# Side-chain swaps in a minibinder for an IPExxxVDY family protein

The target is an IPExxxVDY family protein from Flavobacteriaceae, possibly a single domain of it.

Target sequence: MTPQKKNTNEVLHKLDFIDDDKDDIVLIAVKSNMPDYKMAYSLNRYLGVQFKKVLPEISLTENVTAFFRSFLYQDHKNHLIWRLFENKSNYTENDTDEGYSLFKNNEDLFAATHYLIPEWKNIDFFILIENTDFLFETEELLEKLQNIKNISTQFVVDIDSLNIKSQKNLIF

Starting binder sequence: MSEEEEEEEWEEFERMMEVLYPILLRRRLAEQGGKPLSKKELQEIEDESFNEAMDILEEMEKQQ

Predicted structure:
């Protein structure tokens, strides 16, 4: 048995984690000035999906949870899960046990803007498609997005290029 | 579809949502009985009202 050095074991372990969680997802960055509801309408028409609003919680730290405007569509026929979310948080909440603030007036102190994917602060929306396989036609998706009048930029994000915190934000 | 047809369809959708969504939202808020709502609770009610409006519009399209 060729003994796996510490670095080799760390690489294999990282690949197993990322491959298991990321092999079957596609992440698309989208730049657009549309409000979230018009974006969802446009995608529903052009992609044939049925985005509905949801309110997922993203833990930014042990004590801070962020809320991002988000939509979900479960394509049961193809076994795909589609998500659309704004990159900038809508609002955040601190852990009330640790904050111990009895007064609502502290809301301004905790209303910081956070990013789902901080590496791409200039991107307005992300589309995440889960349970994809090798048959998923990502280039066809990009072509459809290109035809939407108010989308200025769209591209596939290499998930492996994101830091680990950003990758964890994509696990729902 | 031409850009003009797409804009007309969006405008029709927007007009219907501008009428329907506030009606559904006001109804859900009234069902709360005037109790104070947290920011999260209000957002959930807004999202539910929006999704109901979208469901209604989708059903109308199926009946065409």
């Amino acid at each position: 048995m060729t003994p796996q050095k510490k670095n080799t074991n760390e690489v294999l372990h990282k690949l197993d984690f990322i491959d298991d969680d990321k092999d079957d997802i596609v992440l698309i960055a989208v730049k657009s000035n549309m409000p979230d509801y018009k974006m969802a309408y446009s995608l529903n028409r052009y992609l044939g999906v049925q985005f509905k609003k949801v309110l997922p919680e993203i833990s930014l730290t042990e004590n801070v949870t962020a809320f991002f405007r988000s939509f979900l569509y479960q394509d049961h026929k193809n076994h795909l899960i589609w998500r659309l979310f704004e990159n900038k948080s809508n609002y955040t909440e601190n852990d009330t046990d640790e904050g111990y603030s009895l007064f609502k007036n502290n809301e301004d102190l905790f209303a910081a803007t956070h990013y789902l994917i901080p590496e791409w602060k200039n991107i307005d929306f992300f589309i995440l498609i889960e349970n994809t396989d090798f048959l998923f036609e990502t280039e066809e998706l990009l072509e459809k997005l290109q035809n939407i009048k108010n989308i200025s930029t769209q591209f596939v994000v290499d998930i492996d290029s994101l830091n680990i915190k950003s990758q964890k934000n994509l696990i729902f | 579809m031409s850009e003009e047809e797409e804009e007309e369809e969006w405008e029709e959708f927007e007009r219907m949502m501008e009428v329907l969504y506030p009606i559904l939202l006001r109804r859900r808020l009234a069902e709360q009985g005037g109790k104070p709502l947290s920011k999260k609770e209000l957002q959930e009610i807004e999202d539910e009202s929006f999704n109901e409006a979208m469901d209604i519009l989708e059903e109308m399209e199926k009946q065409q």

All structures and binding effects described here are computed predictions, and none is an experimental finding.

## Round 1: E6I+E9G+K39A

In the binder's first helix, Glu6 hydrogen-bonds to target Tyr46 and Glu9 forms a salt bridge with target Arg45. In its second helix, Lys39 rests against target Tyr91. The modelled interface after E6I+E9G+K39A is far more stable, and this becomes the best design so far.

Ile6 lies against target Arg45 and Tyr46, Ala39 still meets Tyr91, and the backbones of binder Gly9 and Trp10 hydrogen-bond to target Tyr41. Nonpolar contact and room for the tyrosine may outweigh the lost salt bridge, but no single swap can take the credit.

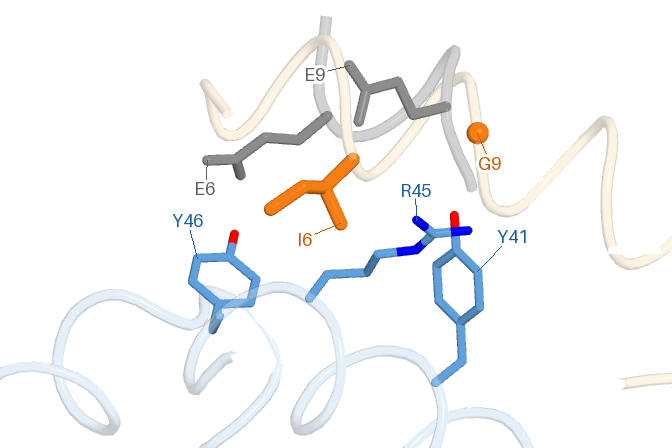
E6I and E9G beside target Tyr41, Arg45 and Tyr46, with old side chains gray, new ones orange and target residues blue. These views use one predicted model apiece and draw its polar contacts as dashes; a bond that most other predictions lack is treated as absent in the text.

## Round 2: E14L

Binder Glu14, in the first helix, has no lasting contact with the target. Our model suggests that E14L leaves recognition essentially unchanged, and the swap is not kept. Leucine finds no partner either, so its nonpolar surface probably goes unused.

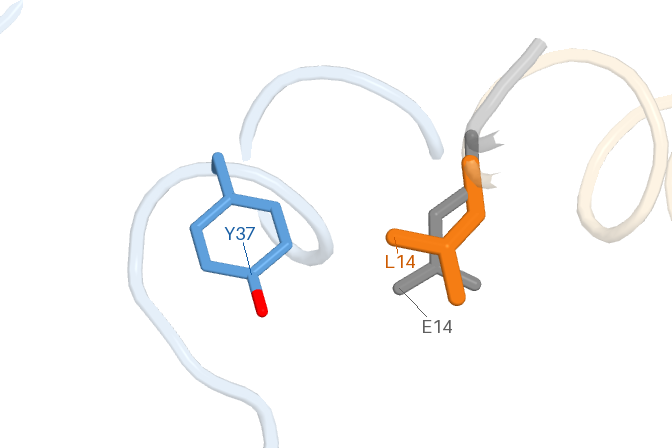
E14L near target Tyr37.

## Round 3: E7R

Binder Glu7, also in the first helix, only grazes target Lys38 and Asn150. Computed for E7R: much weaker binding, so the swap is dropped.

Arg7 brushes target Tyr46 and the binder shifts. Its second helix gains contacts, but the backbone hydrogen bonds to target Tyr41 disappear and binder Trp10 leaves target Tyr37. Reversing the charge near Lys38 may remove a useful attraction.

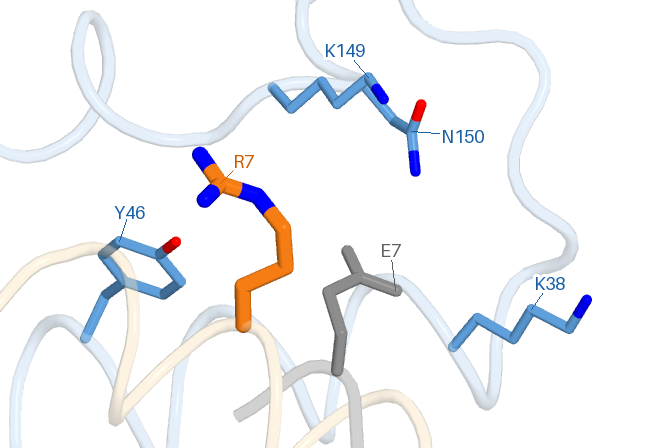
E7R with target Lys38, Tyr46, Lys149 and Asn150.

## Round 4: I45V

Binder Ile45 sits in the second helix without a steady target partner. With I45V in place, predicted binding is about the same as for the best design so far, which stands. Valine is equally out of contact, so the missing methylene presumably matters little.

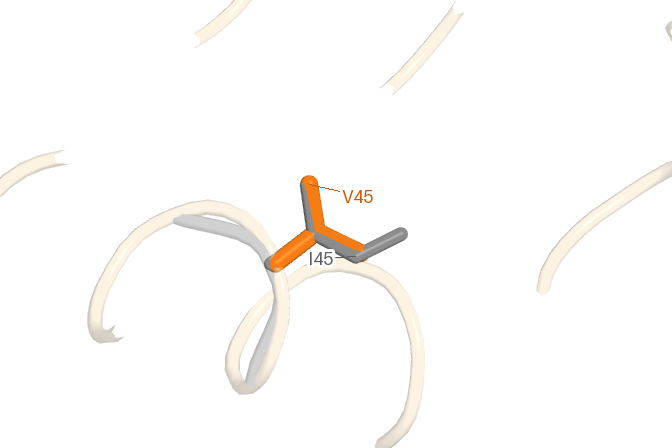
I45V, with no target residue close enough to draw.

## Round 5: Q43R+S49A

In the binder's second helix, Gln43 touches target Leu55 and Tyr91 and hydrogen-bonds to Asn90, while Ser49 has no regular partner. Carrying Q43R+S49A, the binder is expected to attach less firmly, and both swaps are set aside.

Arg43 lies against target Leu55 and Phe67 without the hydrogen bond, and Ala49 stays out of contact. Binder Lys40 loses Phe67, although binder Glu58 gains a salt bridge to target Arg45. The arginine may disturb its neighborhood, but its effect cannot be separated from the alanine's.

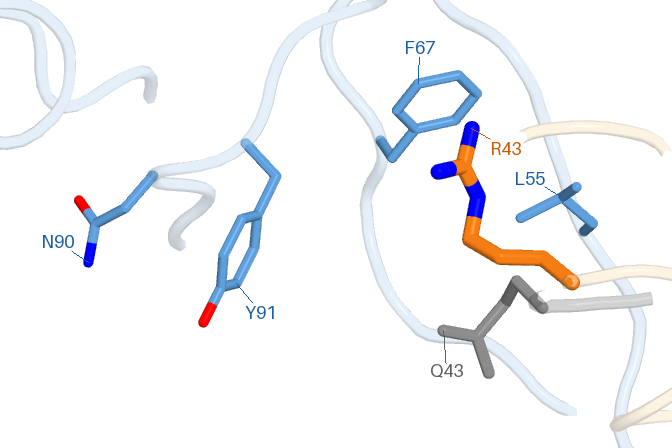
Q43R among target Leu55, Phe67, Asn90 and Tyr91.

## Round 6: E7L

This swap puts a nonpolar side chain at binder Glu7, on the fringe of target Lys38 and Asn150. E7L is predicted to be strongly unfavorable for binding and is discarded.

Leu7 makes no steady contact. Binder Phe50 reaches target Phe71, but binder Trp10 again loses target Tyr37. Since a neutral residue also fares badly, the likely problem is losing the carboxylate.

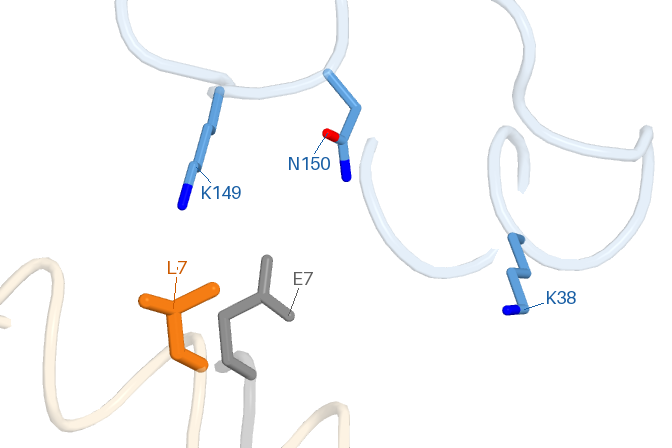
E7L with target Lys38, Lys149 and Asn150.

## Round 7: F13L+E46A+E58I

Binder Phe13, in the first helix, leans on target Tyr41. In the second helix, Glu46 has no steady partner and Glu58 skims target Gln50 and Lys52. The modelled interface after F13L+E46A+E58I is less stable, and the set is not adopted.

Leu13 meets target Tyr37, Lys38 and Tyr41, while Ala46 and Ile58 make no lasting contact. The binder shifts, forming new contacts elsewhere but giving up its backbone hydrogen bonds to Tyr41 and the contact of its Trp10 with Tyr37. Those losses may explain the result, though which swap causes them is unclear.

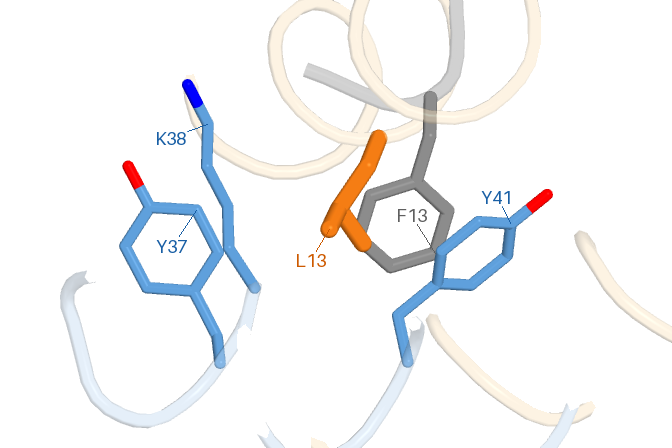
F13L with target Tyr37, Lys38 and Tyr41, the two binders superimposed.

## Round 8: E5Q+E58I

Binder Glu5, in the first helix, holds no target residue, and Glu58 lightly touches target Gln50 and Lys52. Our model suggests that E5Q+E58I greatly hinders recognition, so neither swap is kept.

Neither new residue engages the target. Binder Met1 takes up contact with target Arg45 as Ile6 loses it, and binder Lys40 leaves target Phe67. Removing negative charge opposite a lysine-rich surface may be costly. E58I has now appeared in two losing sets, which makes it suspect without isolating it.

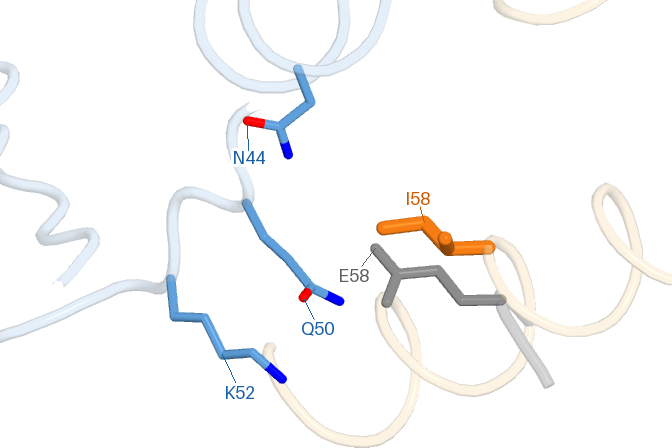
E58I near target Asn44, Gln50 and Lys52.

## Round 9: K40R+D47N

In the binder's second helix, Lys40 forms a salt bridge with target Glu57 and touches Phe67, while Asp47 pairs with target Lys53. Computed for K40R+D47N: essentially unaltered binding, so the best design so far stands.

Arg40 keeps the salt bridge and the Phe67 contact and lies more closely along Glu57. Asn47 still touches Lys53 but loses the ionic pairing. Both swaps may be harmless, or their effects may cancel.

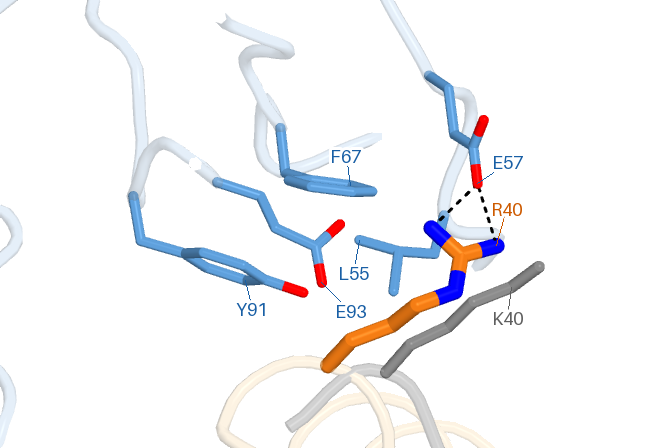
K40R with target Leu55, Glu57, Phe67, Tyr91 and Glu93.

## Round 10: N51L

Binder Asn51, in the second helix, nestles against target Lys52 and Lys53 and hydrogen-bonds to the Lys53 backbone. With N51L in place, predicted binding is far weaker than for the best design so far, and asparagine stays.

The binder adopts a different pose, with Leu51 just reaching target Lys149 and Asn150. Leucine resembles asparagine in size but has no side-chain group for hydrogen bonding, suggesting that the bond to this target loop helps fix the binder's position.

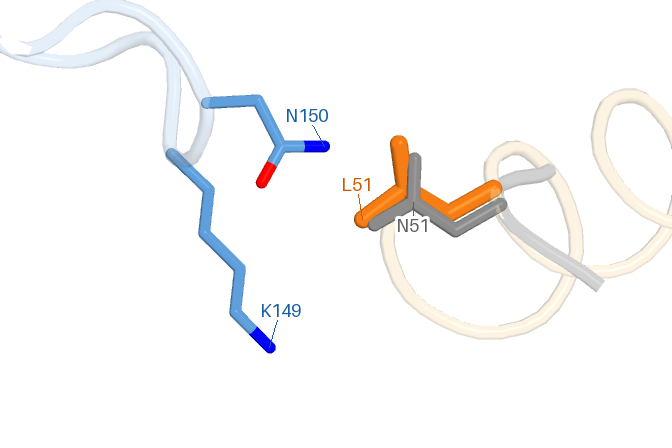
N51L with target Lys149 and Asn150, the two binders superimposed.

## Round 11: E7H

Histidine now replaces binder Glu7, at the edge of target Lys38 and Asn150. Carrying E7H, the binder is expected to attach much less firmly, and the swap is rejected.

His7 finds no steady partner and the pose shifts, parting binder Ile6 from target Arg45 and breaking the backbone hydrogen bond from binder Trp10 to target Tyr41. Arginine, leucine and histidine all lack negative charge, so glutamate may act through electrostatic attraction despite its light contact.

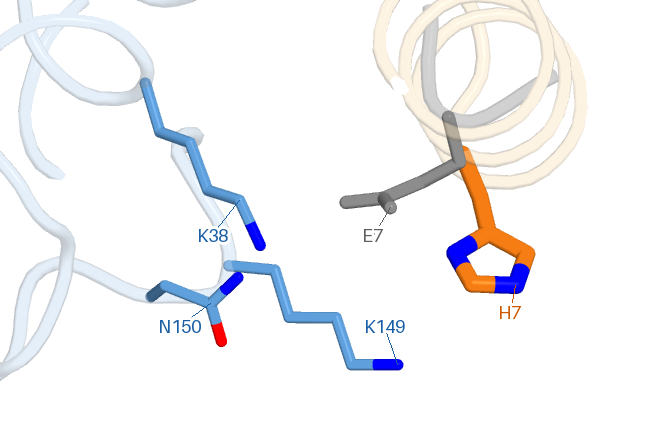
E7H with target Lys38, Lys149 and Asn150.

## Round 12: A53G

Binder Ala53 lies in the second helix and has no lasting target contact. A53G is predicted to be favorable for binding, giving a new best design so far.

Gly53 makes no contact either. Elsewhere, binder Glu7 hydrogen-bonds to target Asn150, binder Met17 meets target Tyr37, and binder Gln43 trades target Leu55 and Asn90 for a hydrogen bond to Tyr37. Glycine usually destabilizes helices, but here it may let the binder settle around Tyr37. The contacts offer no direct explanation.

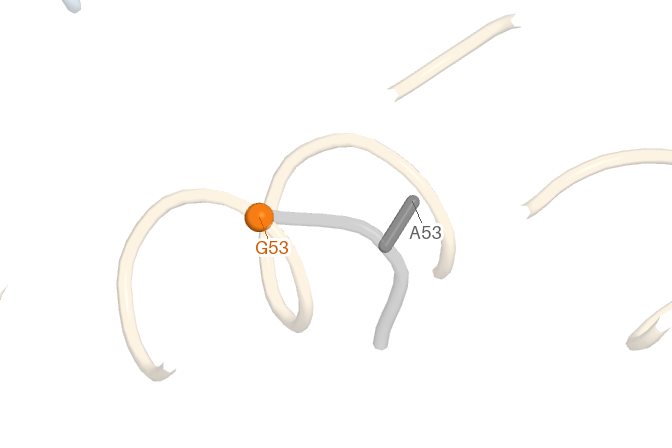
A53G, with no target residue near enough to show.

## Round 13: Q43R

Binder Gln43 now hydrogen-bonds to target Tyr37 and Arg69. The modelled interface after Q43R is about as stable as before, and glutamine is retained.

Arg43 gives up those bonds and rests against target Tyr91, while binder Leu57 gains contact with target Arg45. Gains and losses may balance. Because the background has changed, this does not settle which swap hurt in round 5.

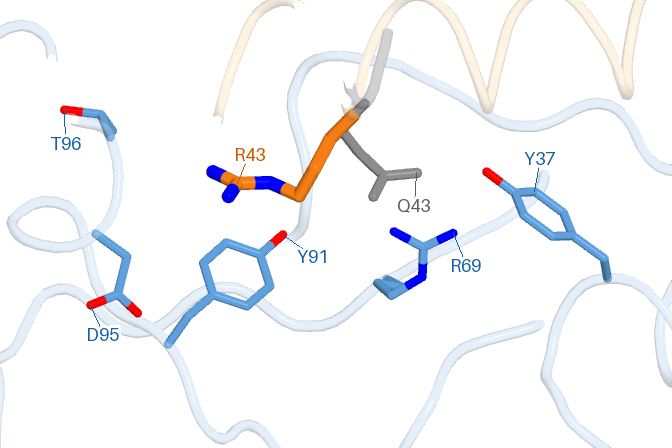
Q43R with target Tyr37, Arg69, Tyr91, Asp95 and Thr96.

## Round 14: F13L+E46A

Binder Phe13 lies against target Tyr41, and binder Glu46 now touches target Tyr37. Our model suggests that F13L+E46A enhances recognition, and both swaps join the best design so far.

Leu13 keeps the Tyr41 contact, and the Ala46 backbone hydrogen-bonds to Tyr37. The backbone bond to Tyr41 from binder Gly9 gives way to one from Ile6. Smaller side chains may let both target tyrosines sit closer to the helices. The pair fared worse in round 7, but with E58I and without Gly53, so either difference could matter.

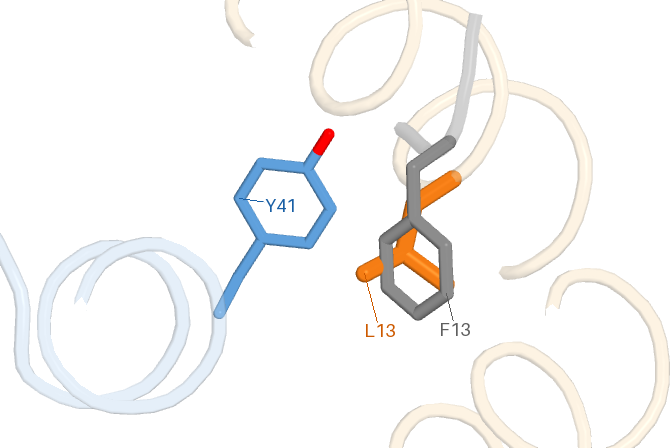
F13L beside target Tyr41.

## Round 15: E61Q

Binder Glu61, near the end of the second helix, forms a salt bridge with target Arg45. Computed for E61Q: much weaker binding, so glutamate stays.

Gln61 only brushes Arg45. The binder shifts, regaining contacts with target Leu55, Glu57 and Phe67 while its Met17, Gln43 and Ala46 lose target Tyr37. Glutamine preserves the shape but removes the charge, which points to the salt bridge as an anchor.

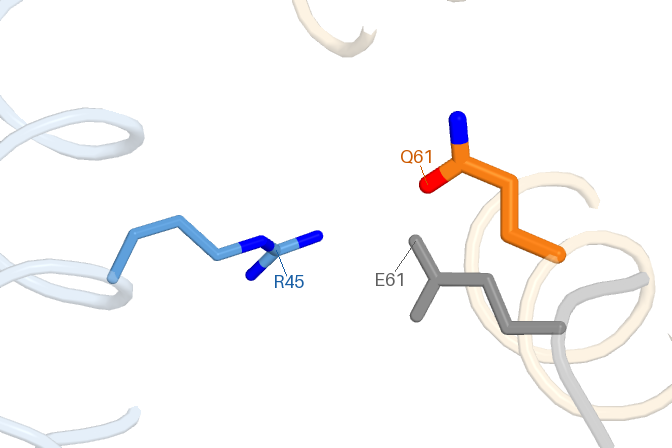
E61Q beside target Arg45, the two binders superimposed.

## Round 16: E3K

Binder Glu3, near the start of the first helix, lies along target Lys149 and forms a salt bridge with it. With E3K in place, predicted binding is weaker than for the best design so far, and the swap is dropped.

Lys3 makes only glancing contact with Lys149, probably because like charges repel. As the binder shifts, its Glu7 leaves target Lys38 to pair with Lys149, its Trp10 loses target Tyr37, and its Ile6 loses the backbone bond to target Tyr41.

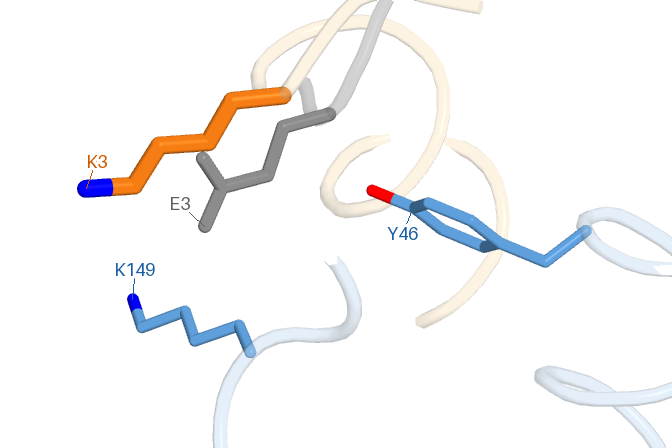
E3K with target Tyr46 and Lys149.

## What the predictions favor

The best design overall comes from round 14 and carries E6I+E9G+F13L+K39A+E46A+A53G. It is predicted to bind far better than the starting design, with a confidently modelled interface.

Final binder sequence: MSEEEIEEGWEELERMMEVLYPILLRRRLAEQGGKPLSAKELQEIADESFNEGMDILEEMEKQQ

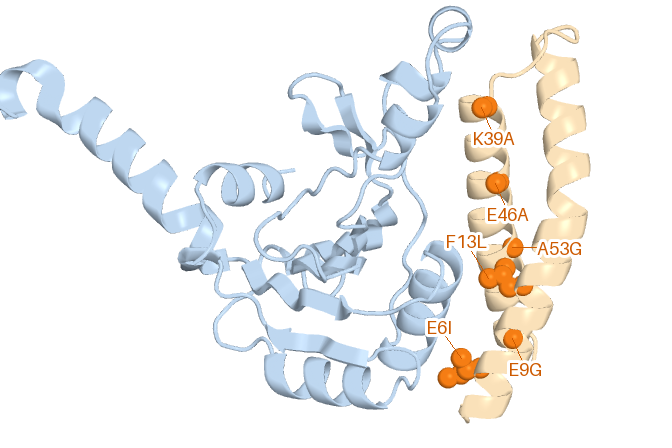
The whole final complex, with the target pale blue, the binder pale orange and side chains that differ from the start as orange spheres.

The predictions favor a nonpolar surface around target Tyr37 and Tyr41, supplied by binder Ile6, Trp10, Leu13, Met17, Phe50, Met54 and Leu57. Both tyrosines also hydrogen-bond to the binder's backbone. Small residues at binder positions 9, 46 and 53 accompany this fit, though only Gly53 is tested alone.

Around that center, the models favor acidic binder residues facing the target's positive charges: Glu3 at Lys149, Glu7 at Lys38 and Glu61 at Arg45. Binder Asp47 and Asp55 also form salt bridges, with target Lys53 and Lys52, but their importance is less certain. Binder position 51 appears to need a polar side chain such as asparagine that can bond to the backbone of target Lys53.

The swaps to avoid, by these predictions, are those that remove or reverse the charge of binder Glu3, Glu7 or Glu61, make position 51 nonpolar, or pull the binder away from the target's Tyr37 and Tyr41.